Interviewer: What is the target, and where does the binder sit?

Designer: It is a DUF4192 family protein from Aeromicrobium, possibly a single domain of it. An antibody Fv is modelled against a site made mostly of helices and loops.

Interviewer: The target sequence is: MTSTDLPDVHTTADLERVWRHLIEPLGFGSRQIFAIMLDRDGRVHPSIVNVTDCPAAPDGQMLVNLARSLRSVLDEADPDGSIALLWARPTHAGTRASDIQWVRAITAVSAAHSLGAWPLHTADDSVLRVMSPDDLAA

The starting Fv is: VH: QVQLVQSGAEVKKPGASVKVSCKASGYNFRNSYVHWVRQAPGQGLEWMGWITPVSGNTNYAQKVQGRVTMTADTSTSTAYMDLRSLRSDDTAVYYCARNYKYLGLDVWGQGTTVTVSS VL: DIVMTQTPLSLSVTPGQPASISCKSSQSVTFGDEYTFLYWYLQKPGQPPQLLIYEVSNRFSGVPDRFSGSGSGTDFTLKISRVEAEDVGIYYCMQVKTLPYTFGQGTKVEIK

Co-folded model of the target and the binder:
């Protein structure tokens, strides 16, 4: 599936459909971050960013380098657009404390750079889902 | 010009709710972050949370979690902050502000005074 | 939460004299080695806060060059080289590295 087959994103439900098209079938070889760019009209840009082999705990330098690069891409392509992000890791069974640590770190760096208006998604080998505000507040 | 204009002062009793509005103009409200910051009389600034208007995604400070709901209406470029179960220590000036790229909170609303008294 | 501690909490300054405000964070506000998300705001009497300094030392647009920021690690300083009447107000440091965002307690600057 290429990004040219993807629906426009106007809601979180649309975004989840886009993530399913890009990421399924599930199954990951390492901890990873995926990022896509949306223009101001919700169109998905053809390039997907993938950062593989993320460490067990959030890496602040890697995250700020990623956020600055993504901010630069937005400013060049469409400064009124947004970035959507997904945290993926191997294996099964529900949300782990390390997933929450990573999602909190990604959320913080994204907000600090005004990157994206979208809630983060997570995926493991079995489940792709949006991370709720309640999960982040816990 | 970029501008945030807030609703007027409110006087409330303990246990009531208040909803403050923040109307944006001059920039892309839909894909922005709107922050809410409050300041009790004679006190410092306290960050309450943010909302992203396009998705409704929010992040709340723990102190107000469970009592606050932030919403946005992209058709009117207006953000709202609803604070429930008011207590006397919620008496404050409430500000909305936008975050501009990584430069920080560059534009603030004029503030809305909320007084909670019995 | 990252606690931001400002000292002093109040300054009385003779016009034309310098002022210095310290801000200390309870933990690092730097992403890796390069990016420090430490900001300074001024709240003039009766006004909302206004952005002065972003990322430790960068003056926001329109901010006079008598304002300078410095620091590293957990220790940061805002300096006003020559205080003027229009500089009266409360100065806040703020970190935006980690949610929730947090401010210092504020430093009130007054003219003697």
């Amino acid at each position: 599936m290429t990004s040219t087959d993807l629906p426009d994103v106007h809601t979180t439900a649309d975004l989840e459909r886009v993530w399913r098209h890009l990421i399924e079938p599930l199954g990951f070889g390492s901890r990873q971050i995926f990022a896509i760019m949306l223009d101001r009209d919700g169109r998905v840009h053809p390039s997907i960013v993938n950062v593989t082999d993320c460490p067990a705990a959030p890496d602040g330098q890697m995250l700020v380098n990623l956020a600055r690069s993504l901010r630069s891409v937005l400013d060049e392509a469409d400064p009124d657009g947004s970035i959507a992000l997904l945290w993926a890791r191997p294996t099964h069974a529900g949300t782990r404390a390390s997933d929450i640590q990573w999602v909190r770190a990604i959320t913080a760096v994204s907000a600090a750079h005004s990157l994206g208006a979208w809630p983060l998604h997570t995926a493991d080998d079995s489940v792709l889902r949006v991370m709720s505000p309640d999960d982040l507040a816990a | 010009q970029v501008q945030l204009v807030q609703s007027g002062a409110e006087v409330k009793k303990p246990g009531a709710s208040v909803k403050v509005s923040c109307k944006a103009s001059g920039y892309n409200f839909r894909n922005s972050y709107v922050h809410w910051v409050r300041q009790a009389p004679g006190q410092g600034l306290e960050w309450m949370g943010w909302i992203t208007p396009v998705s409704g995604n929010t992040n709340y400070a723990q102190k107000v979690q469970g009592r606050v709901t932030m919403t946005a209406d992209t058709s009117t470029s207006t953000a709202y902050m609803d604070l429930r179960s008011l207590r006397s220590d919620d008496t404050a000036v409430y500000y909305c502000a936008r975050n501009y790229k990584y430069l920080g909170l560059d534009v603030w609303g004029q503030g809305t005074t909320v007084t909670v008294s019995s | 939460d990252i606690v931001m501690t400002q000292t002093p909490l109040s300054l009385s300054v003779t016009p034309g004299q310098p002022a210095s405000i310290s801000c200390k964070s309870s933990q690092s506000v730097t992403f890796g080695d390069e990016y420090t998300f430490l900001y300074w705001y001024l709240q003039k009497p009766g006004q909302p806060p206004q952005l002065l300094i972003y990322e430790v030392s960068n003056r926001f647009s329109g901010v006079p060059d008598r304002f300078s920021g410095s620091g590293s690690g957990t220790d940061f300083t805002l300096k006003i080289s020559r205080v003027e009447a229009e500089d009266v107000g409360i100065y806040y440091c703020m970190q935006v590295k980690t949610l929730p965002y947090t401010f210092g307690q504020g430093t009130k600057v007054e003219i003697k």

How should I read the results?

Designer: All structures and binding effects are model predictions, and experiments might show otherwise. HC and LC mark the antibody's heavy and light chains, and residues without a chain label are the target's. Numbering is sequential along each chain. Each variant is built on, and compared with, the best design so far, called the reference.

Interviewer: LC Phe31, in CDR-L1, rests against Gly60, Val64 and Val109. Is LC F31Y favourable or unfavourable for binding?

Designer: Favourable, by prediction, so it enters the reference. Tyrosine touches the same three residues, while HC Asn99 gains a hydrogen bond to the Ala111 backbone and HC Trp50 loses contact with Thr107. The local contacts don't explain the gain.

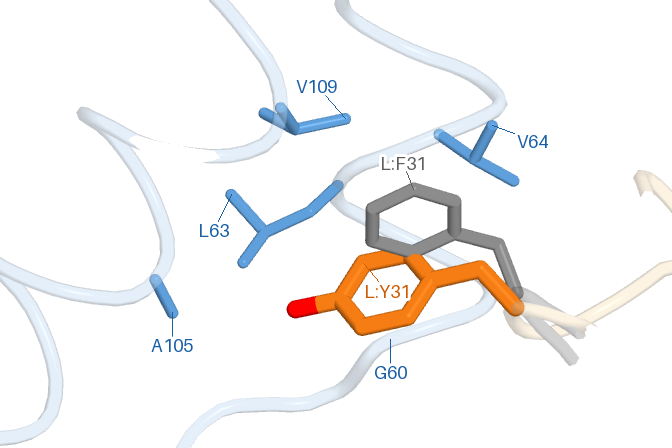
LC F31Y beside Gly60, Val64 and Val109, with the old side chain gray, the new one orange and target residues blue. Each close-up shows one of several predicted models, with close polar atoms joined by dashes; the text follows the consensus of the predictions, so the two can differ.

Interviewer: HC Tyr33, in CDR-H1, contacts Ala111, Ser114 and Gly116, and hydrogen-bonds to the Gly116 backbone. How would you sort HC Y33W: stronger binder, weaker binder or no change?

Designer: A much weaker binder, as computed. No reliable pose emerges. The larger indole may not fit, and it lacks tyrosine's hydroxyl.

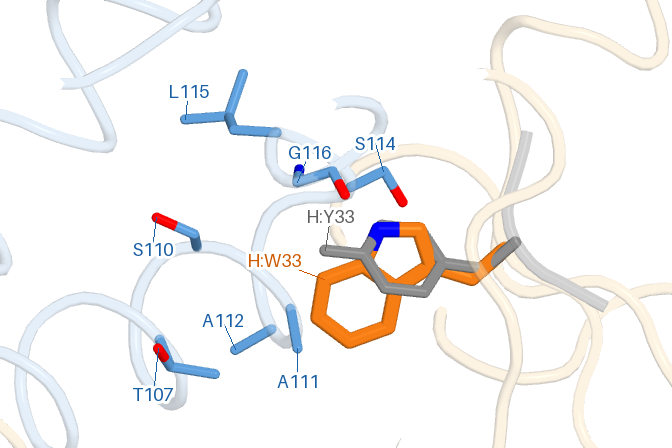
HC Y33W laid onto the earlier design's pose, near Ala111, Ser114 and Gly116.

Interviewer: LC Gly32 only grazes Gly60 and Gln61. How does LC G32S compare with the reference?

Designer: It probably matches the reference, which stays. Serine leans on Gln61 and HC Trp50 regains Thr107, but the LC Asp33 backbone loses its hydrogen bond to Gln61. These changes may cancel out.

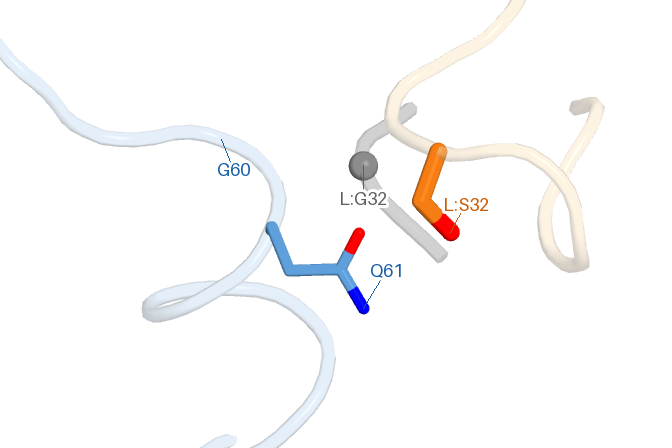
LC G32S beside Gly60 and Gln61.

Interviewer: HC Val54, in CDR-H2, lies against Ala117 and Trp118. With HC V54K, is binding predicted to drop?

Designer: Yes, predicted to drop sharply. Lysine keeps both contacts and reaches Ser82, but HC Asn99 loses a hydrogen bond to Ser114, and HC Asn28 switches its bond from the backbone of Asp80 to the side chain. A charge is plausibly costly on this nonpolar patch.

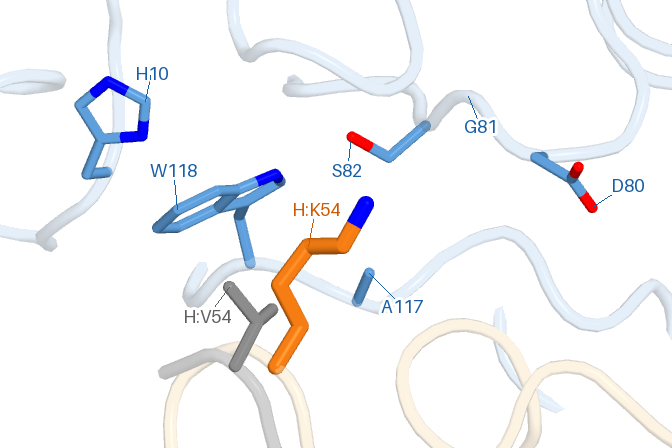
HC V54K with Ser82, Ala117 and Trp118.

Interviewer: HC Asn31, in CDR-H1, hydrogen-bonds to the Asp80 backbone. Do you estimate that HC N31D strengthens, weakens or preserves binding?

Designer: Weakens it greatly, by this estimate. The substitution puts a negative charge near Asp80 and removes a hydrogen-bond donor. The pose shifts, parting HC Asn28 from Asp80 and HC Val54 from Trp118. Repulsion is a likely cause.

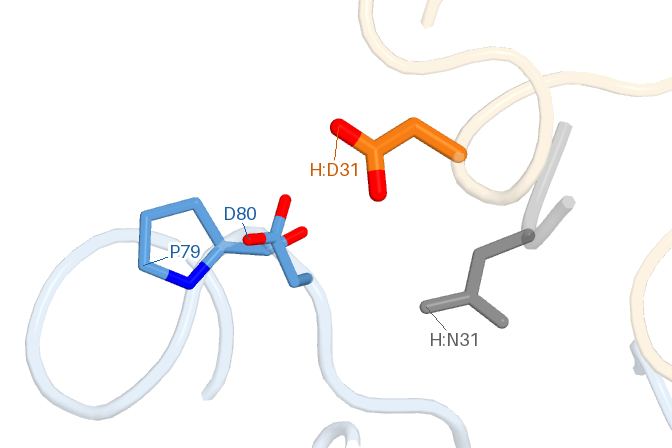
HC N31D near Pro79 and Asp80, with the old binder laid onto the new pose.

Interviewer: HC Tyr102, in CDR-H3, sits against Arg68, Arg71 and His113. Is the HC Y102S variant worse at binding than the reference?

Designer: Yes, predicted to be worse. Serine hardly reaches Ala112 and His113, and HC Asn99 loses a hydrogen bond to Ser114. The two arginines probably benefit from a broad ring to lie against.

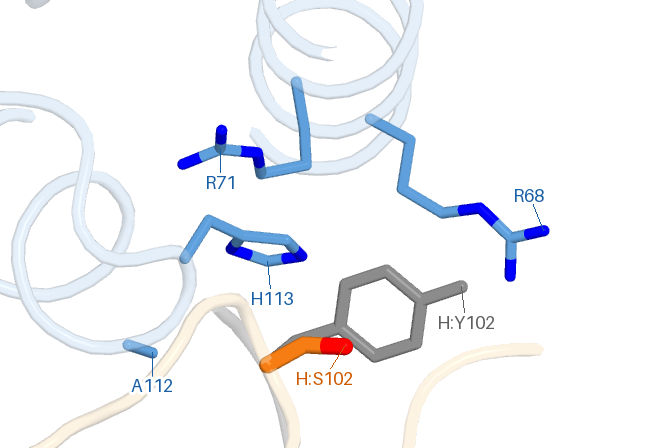
HC Y102S with Arg68, Arg71, Ala112 and His113.

Interviewer: HC Ser55, in CDR-H2, hydrogen-bonds to the Ala117 backbone and touches Trp118. Is HC S55N favourable or unfavourable?

Designer: Strongly unfavourable in the model. Asparagine still touches Trp118 but bonds to the Gly116 backbone. HC Tyr33 moves its bond from Gly116 to the Ala117 backbone, where HC Asn57 gains a bond and HC Thr52 loses one. HC Asn28 again switches to the Asp80 side chain. The longer residue seems to disturb a closely fitted network.

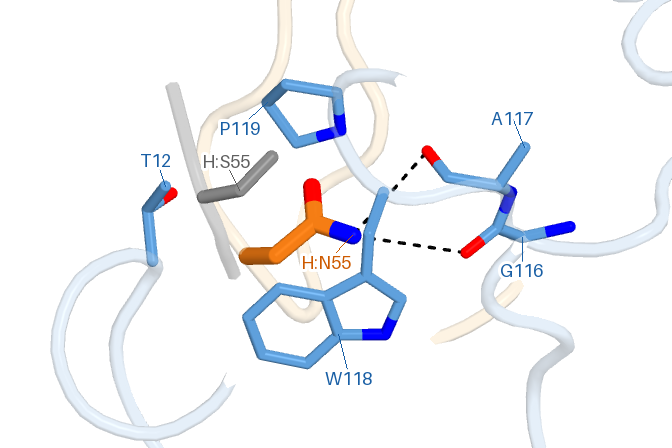
HC S55N beside Gly116, Ala117 and Trp118.

Interviewer: LC Tyr101, in CDR-L3, just brushes Ala111 and Ala112. Does LC Y101L count as stronger, weaker or unchanged?

Designer: A weaker binder, by prediction. Leucine makes no lasting contact with the target. So little contact is lost that it hardly explains the result; perhaps the ring supports neighbouring binder residues.

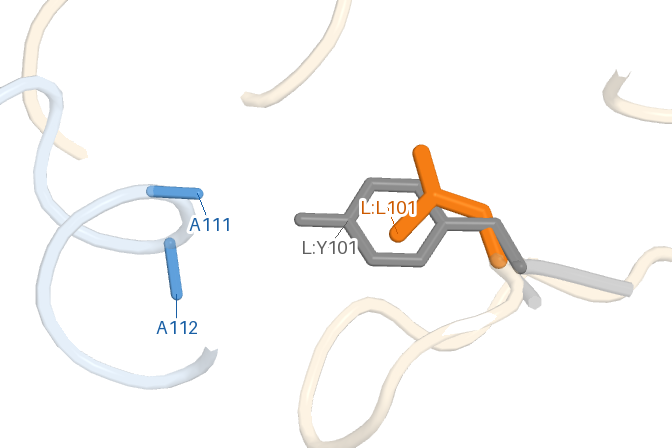
LC Y101L near Ala111 and Ala112.

Interviewer: HC Trp50, in CDR-H2, presses on Ala111. How do you evaluate HC W50V?

Designer: It probably underperforms the reference by a wide margin. The model cannot place this variant with confidence. Replacing the indole with a small side chain may leave a cavity at the interface.

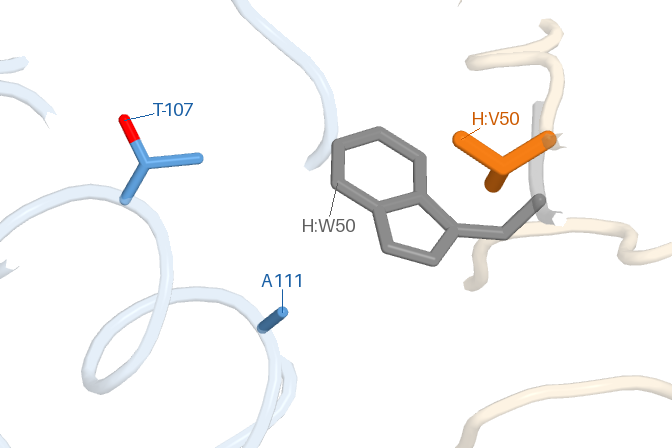
HC W50V with Thr107 and Ala111.

Interviewer: HC Asn28, in CDR-H1, touches Asp80 and hydrogen-bonds to its backbone. Assume HC N28Y is introduced. Is binding predicted to drop?

Designer: No, it's predicted to rise, and the substitution joins LC F31Y in the reference. Tyrosine lies against both Asp80 and Arg40 and now bonds to the Arg40 backbone, while HC Arg30 gains a bond to the His10 backbone. The ring's reach probably helps by bridging two target loops.

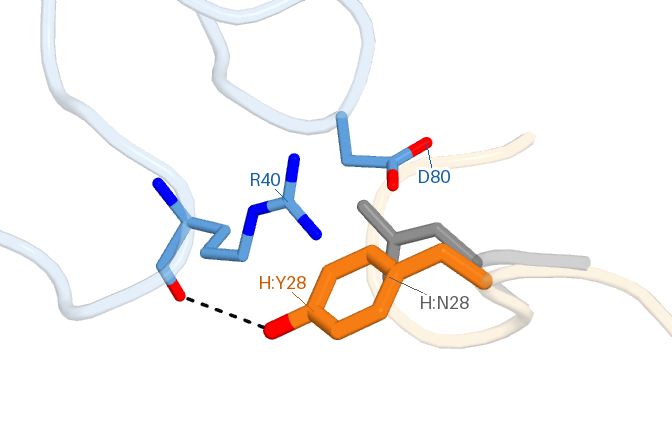
HC N28Y beside Arg40 and Asp80.

Interviewer: LC Tyr31 covers Gly60, Val64 and Val109. What is your best estimate for binding with LC Y31M?

Designer: Preserved, by this estimate, and tyrosine stays. Methionine covers the same residues, suggesting that this nonpolar patch needs neither a ring nor a hydroxyl.

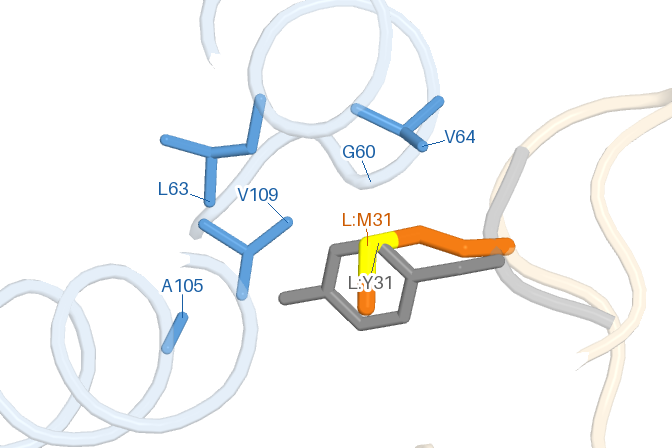
LC Y31M with Gly60, Val64 and Val109.

Interviewer: LC Asp33, in CDR-L1, hydrogen-bonds to Gln61 through its own backbone. Is the LC D33S variant worse at binding?

Designer: No, they're comparable in the model, so the reference stands. The bond persists, presumably because it doesn't involve the binder's side chain, and HC Asn57 picks up a contact with Trp118.

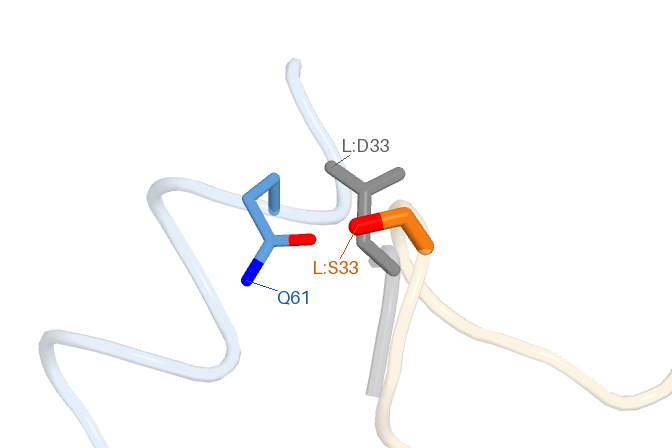
LC D33S beside Gln61.

Interviewer: Return to LC Tyr31, on Gly60, Val64 and Val109. Is LC Y31L favourable or unfavourable?

Designer: Neither; it looks neutral in the prediction and isn't kept. Leucine holds all three contacts, though HC Arg30 loses its bond to His10. Nonpolar bulk seems sufficient, which leaves tyrosine's edge over phenylalanine unexplained.

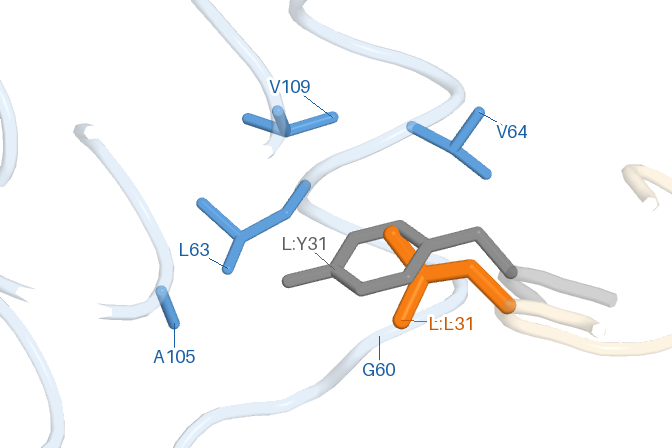
LC Y31L with Gly60, Val64 and Val109.

Interviewer: LC Gly32 still skims Gly60 and Gln61. Where does LC G32H fall: stronger, weaker or no change?

Designer: No change is expected, and glycine stays. Histidine meets Gln61, but LC Asp33 loses its bond there and LC Tyr31 leaves Val109. As with serine, added contact seems to be offset nearby.

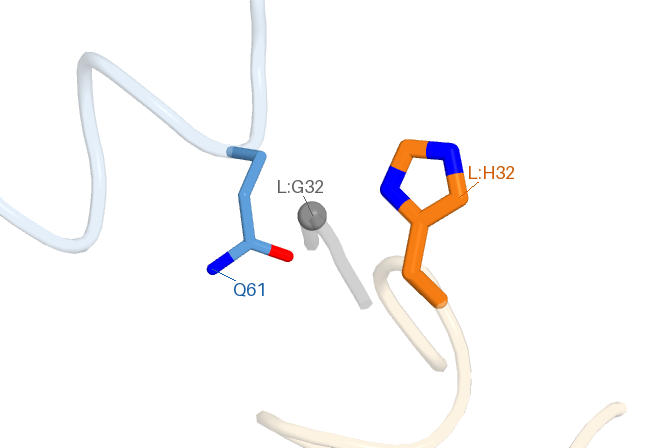
LC G32H near Gln61, with the old binder laid onto the new pose.

Interviewer: HC Tyr102 lies along Arg68, Arg71 and His113. How does HC Y102F compare with the reference?

Designer: It probably matches the reference and isn't carried forward. Phenylalanine keeps all three contacts. Taken with the serine variant, this suggests that the ring matters and the hydroxyl is dispensable.

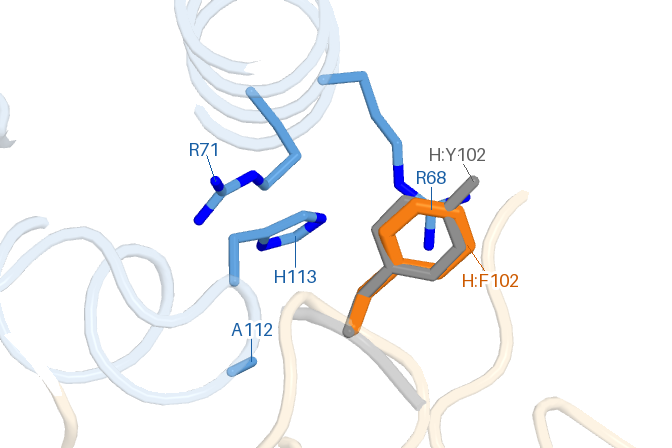
HC Y102F with Arg68, Arg71 and His113.

Interviewer: HC Val54 touches Ala117 and Trp118. Would HC V54I strengthen, weaken or preserve binding?

Designer: Preserve it, by this estimate, so valine remains. Isoleucine makes both contacts, while HC Arg30 loses its His10 bond. The patch seems to accept a slightly larger nonpolar group far more readily than lysine.

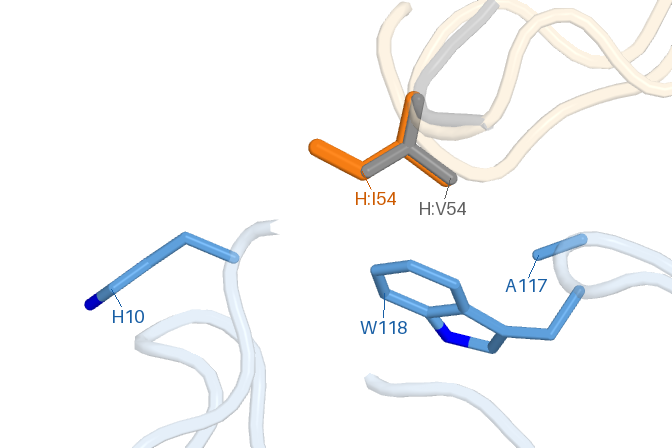
HC V54I with His10, Ala117 and Trp118.

Interviewer: HC Asn57, in CDR-H2, hydrogen-bonds to the Gly116 backbone and touches Pro119. With HC N57F, is binding predicted to drop?

Designer: No, predicted to stay level, and the reference is unchanged. Phenylalanine gives up that bond but contacts Thr107, Trp118, Pro119 and Leu136. HC Asn31 also meets Ala117, and HC Arg30 loses its His10 bond. Wider packing may just repay the lost hydrogen bonds.

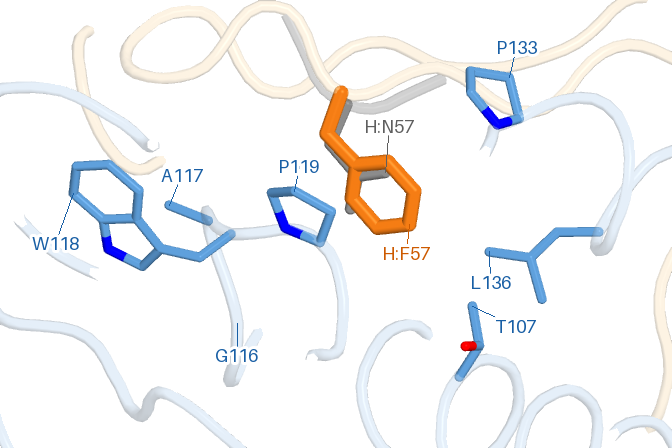
HC N57F with Thr107, Trp118, Pro119 and Leu136.

Interviewer: Which design comes out best overall?

Designer: The one carrying LC F31Y/HC N28Y. It is predicted to bind far better than the start, with a confidently modelled interface.

Its sequence is: VH: QVQLVQSGAEVKKPGASVKVSCKASGYYFRNSYVHWVRQAPGQGLEWMGWITPVSGNTNYAQKVQGRVTMTADTSTSTAYMDLRSLRSDDTAVYYCARNYKYLGLDVWGQGTTVTVSS VL: DIVMTQTPLSLSVTPGQPASISCKSSQSVTYGDEYTFLYWYLQKPGQPPQLLIYEVSNRFSGVPDRFSGSGSGTDFTLKISRVEAEDVGIYYCMQVKTLPYTFGQGTKVEIK

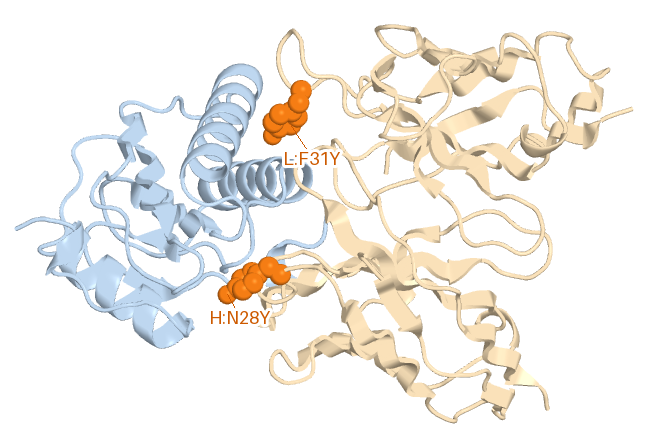
The whole final complex, with the target pale blue, the binder pale orange and the LC F31Y/HC N28Y side chains as orange spheres.

Interviewer: So what does this target want from a binder?

Designer: The predictions favour aromatic residues around Ala111: HC Tyr33, HC Trp50 and, despite its light contact, LC Tyr101. They also favour tyrosine or phenylalanine at HC 102 against Arg68 and Arg71, and HC Tyr28 spanning Arg40 and Asp80. The loop at Ala117 and Trp118 suits a small hydrogen-bonding serine at HC 55 and valine or isoleucine at HC 54. The salt bridges from HC Lys101 to Asp75 and LC Glu55 to Arg68 are retained, though no variant tests them.

There is more freedom at LC 31, where tyrosine, methionine and leucine serve alike, and at LC 32, LC 33 and HC 57. The predictions argue against an acid at HC 31 beside Asp80, lysine at HC 54, larger residues at HC 33 or HC 55, and giving up the rings at HC 50, HC 102 or LC 101.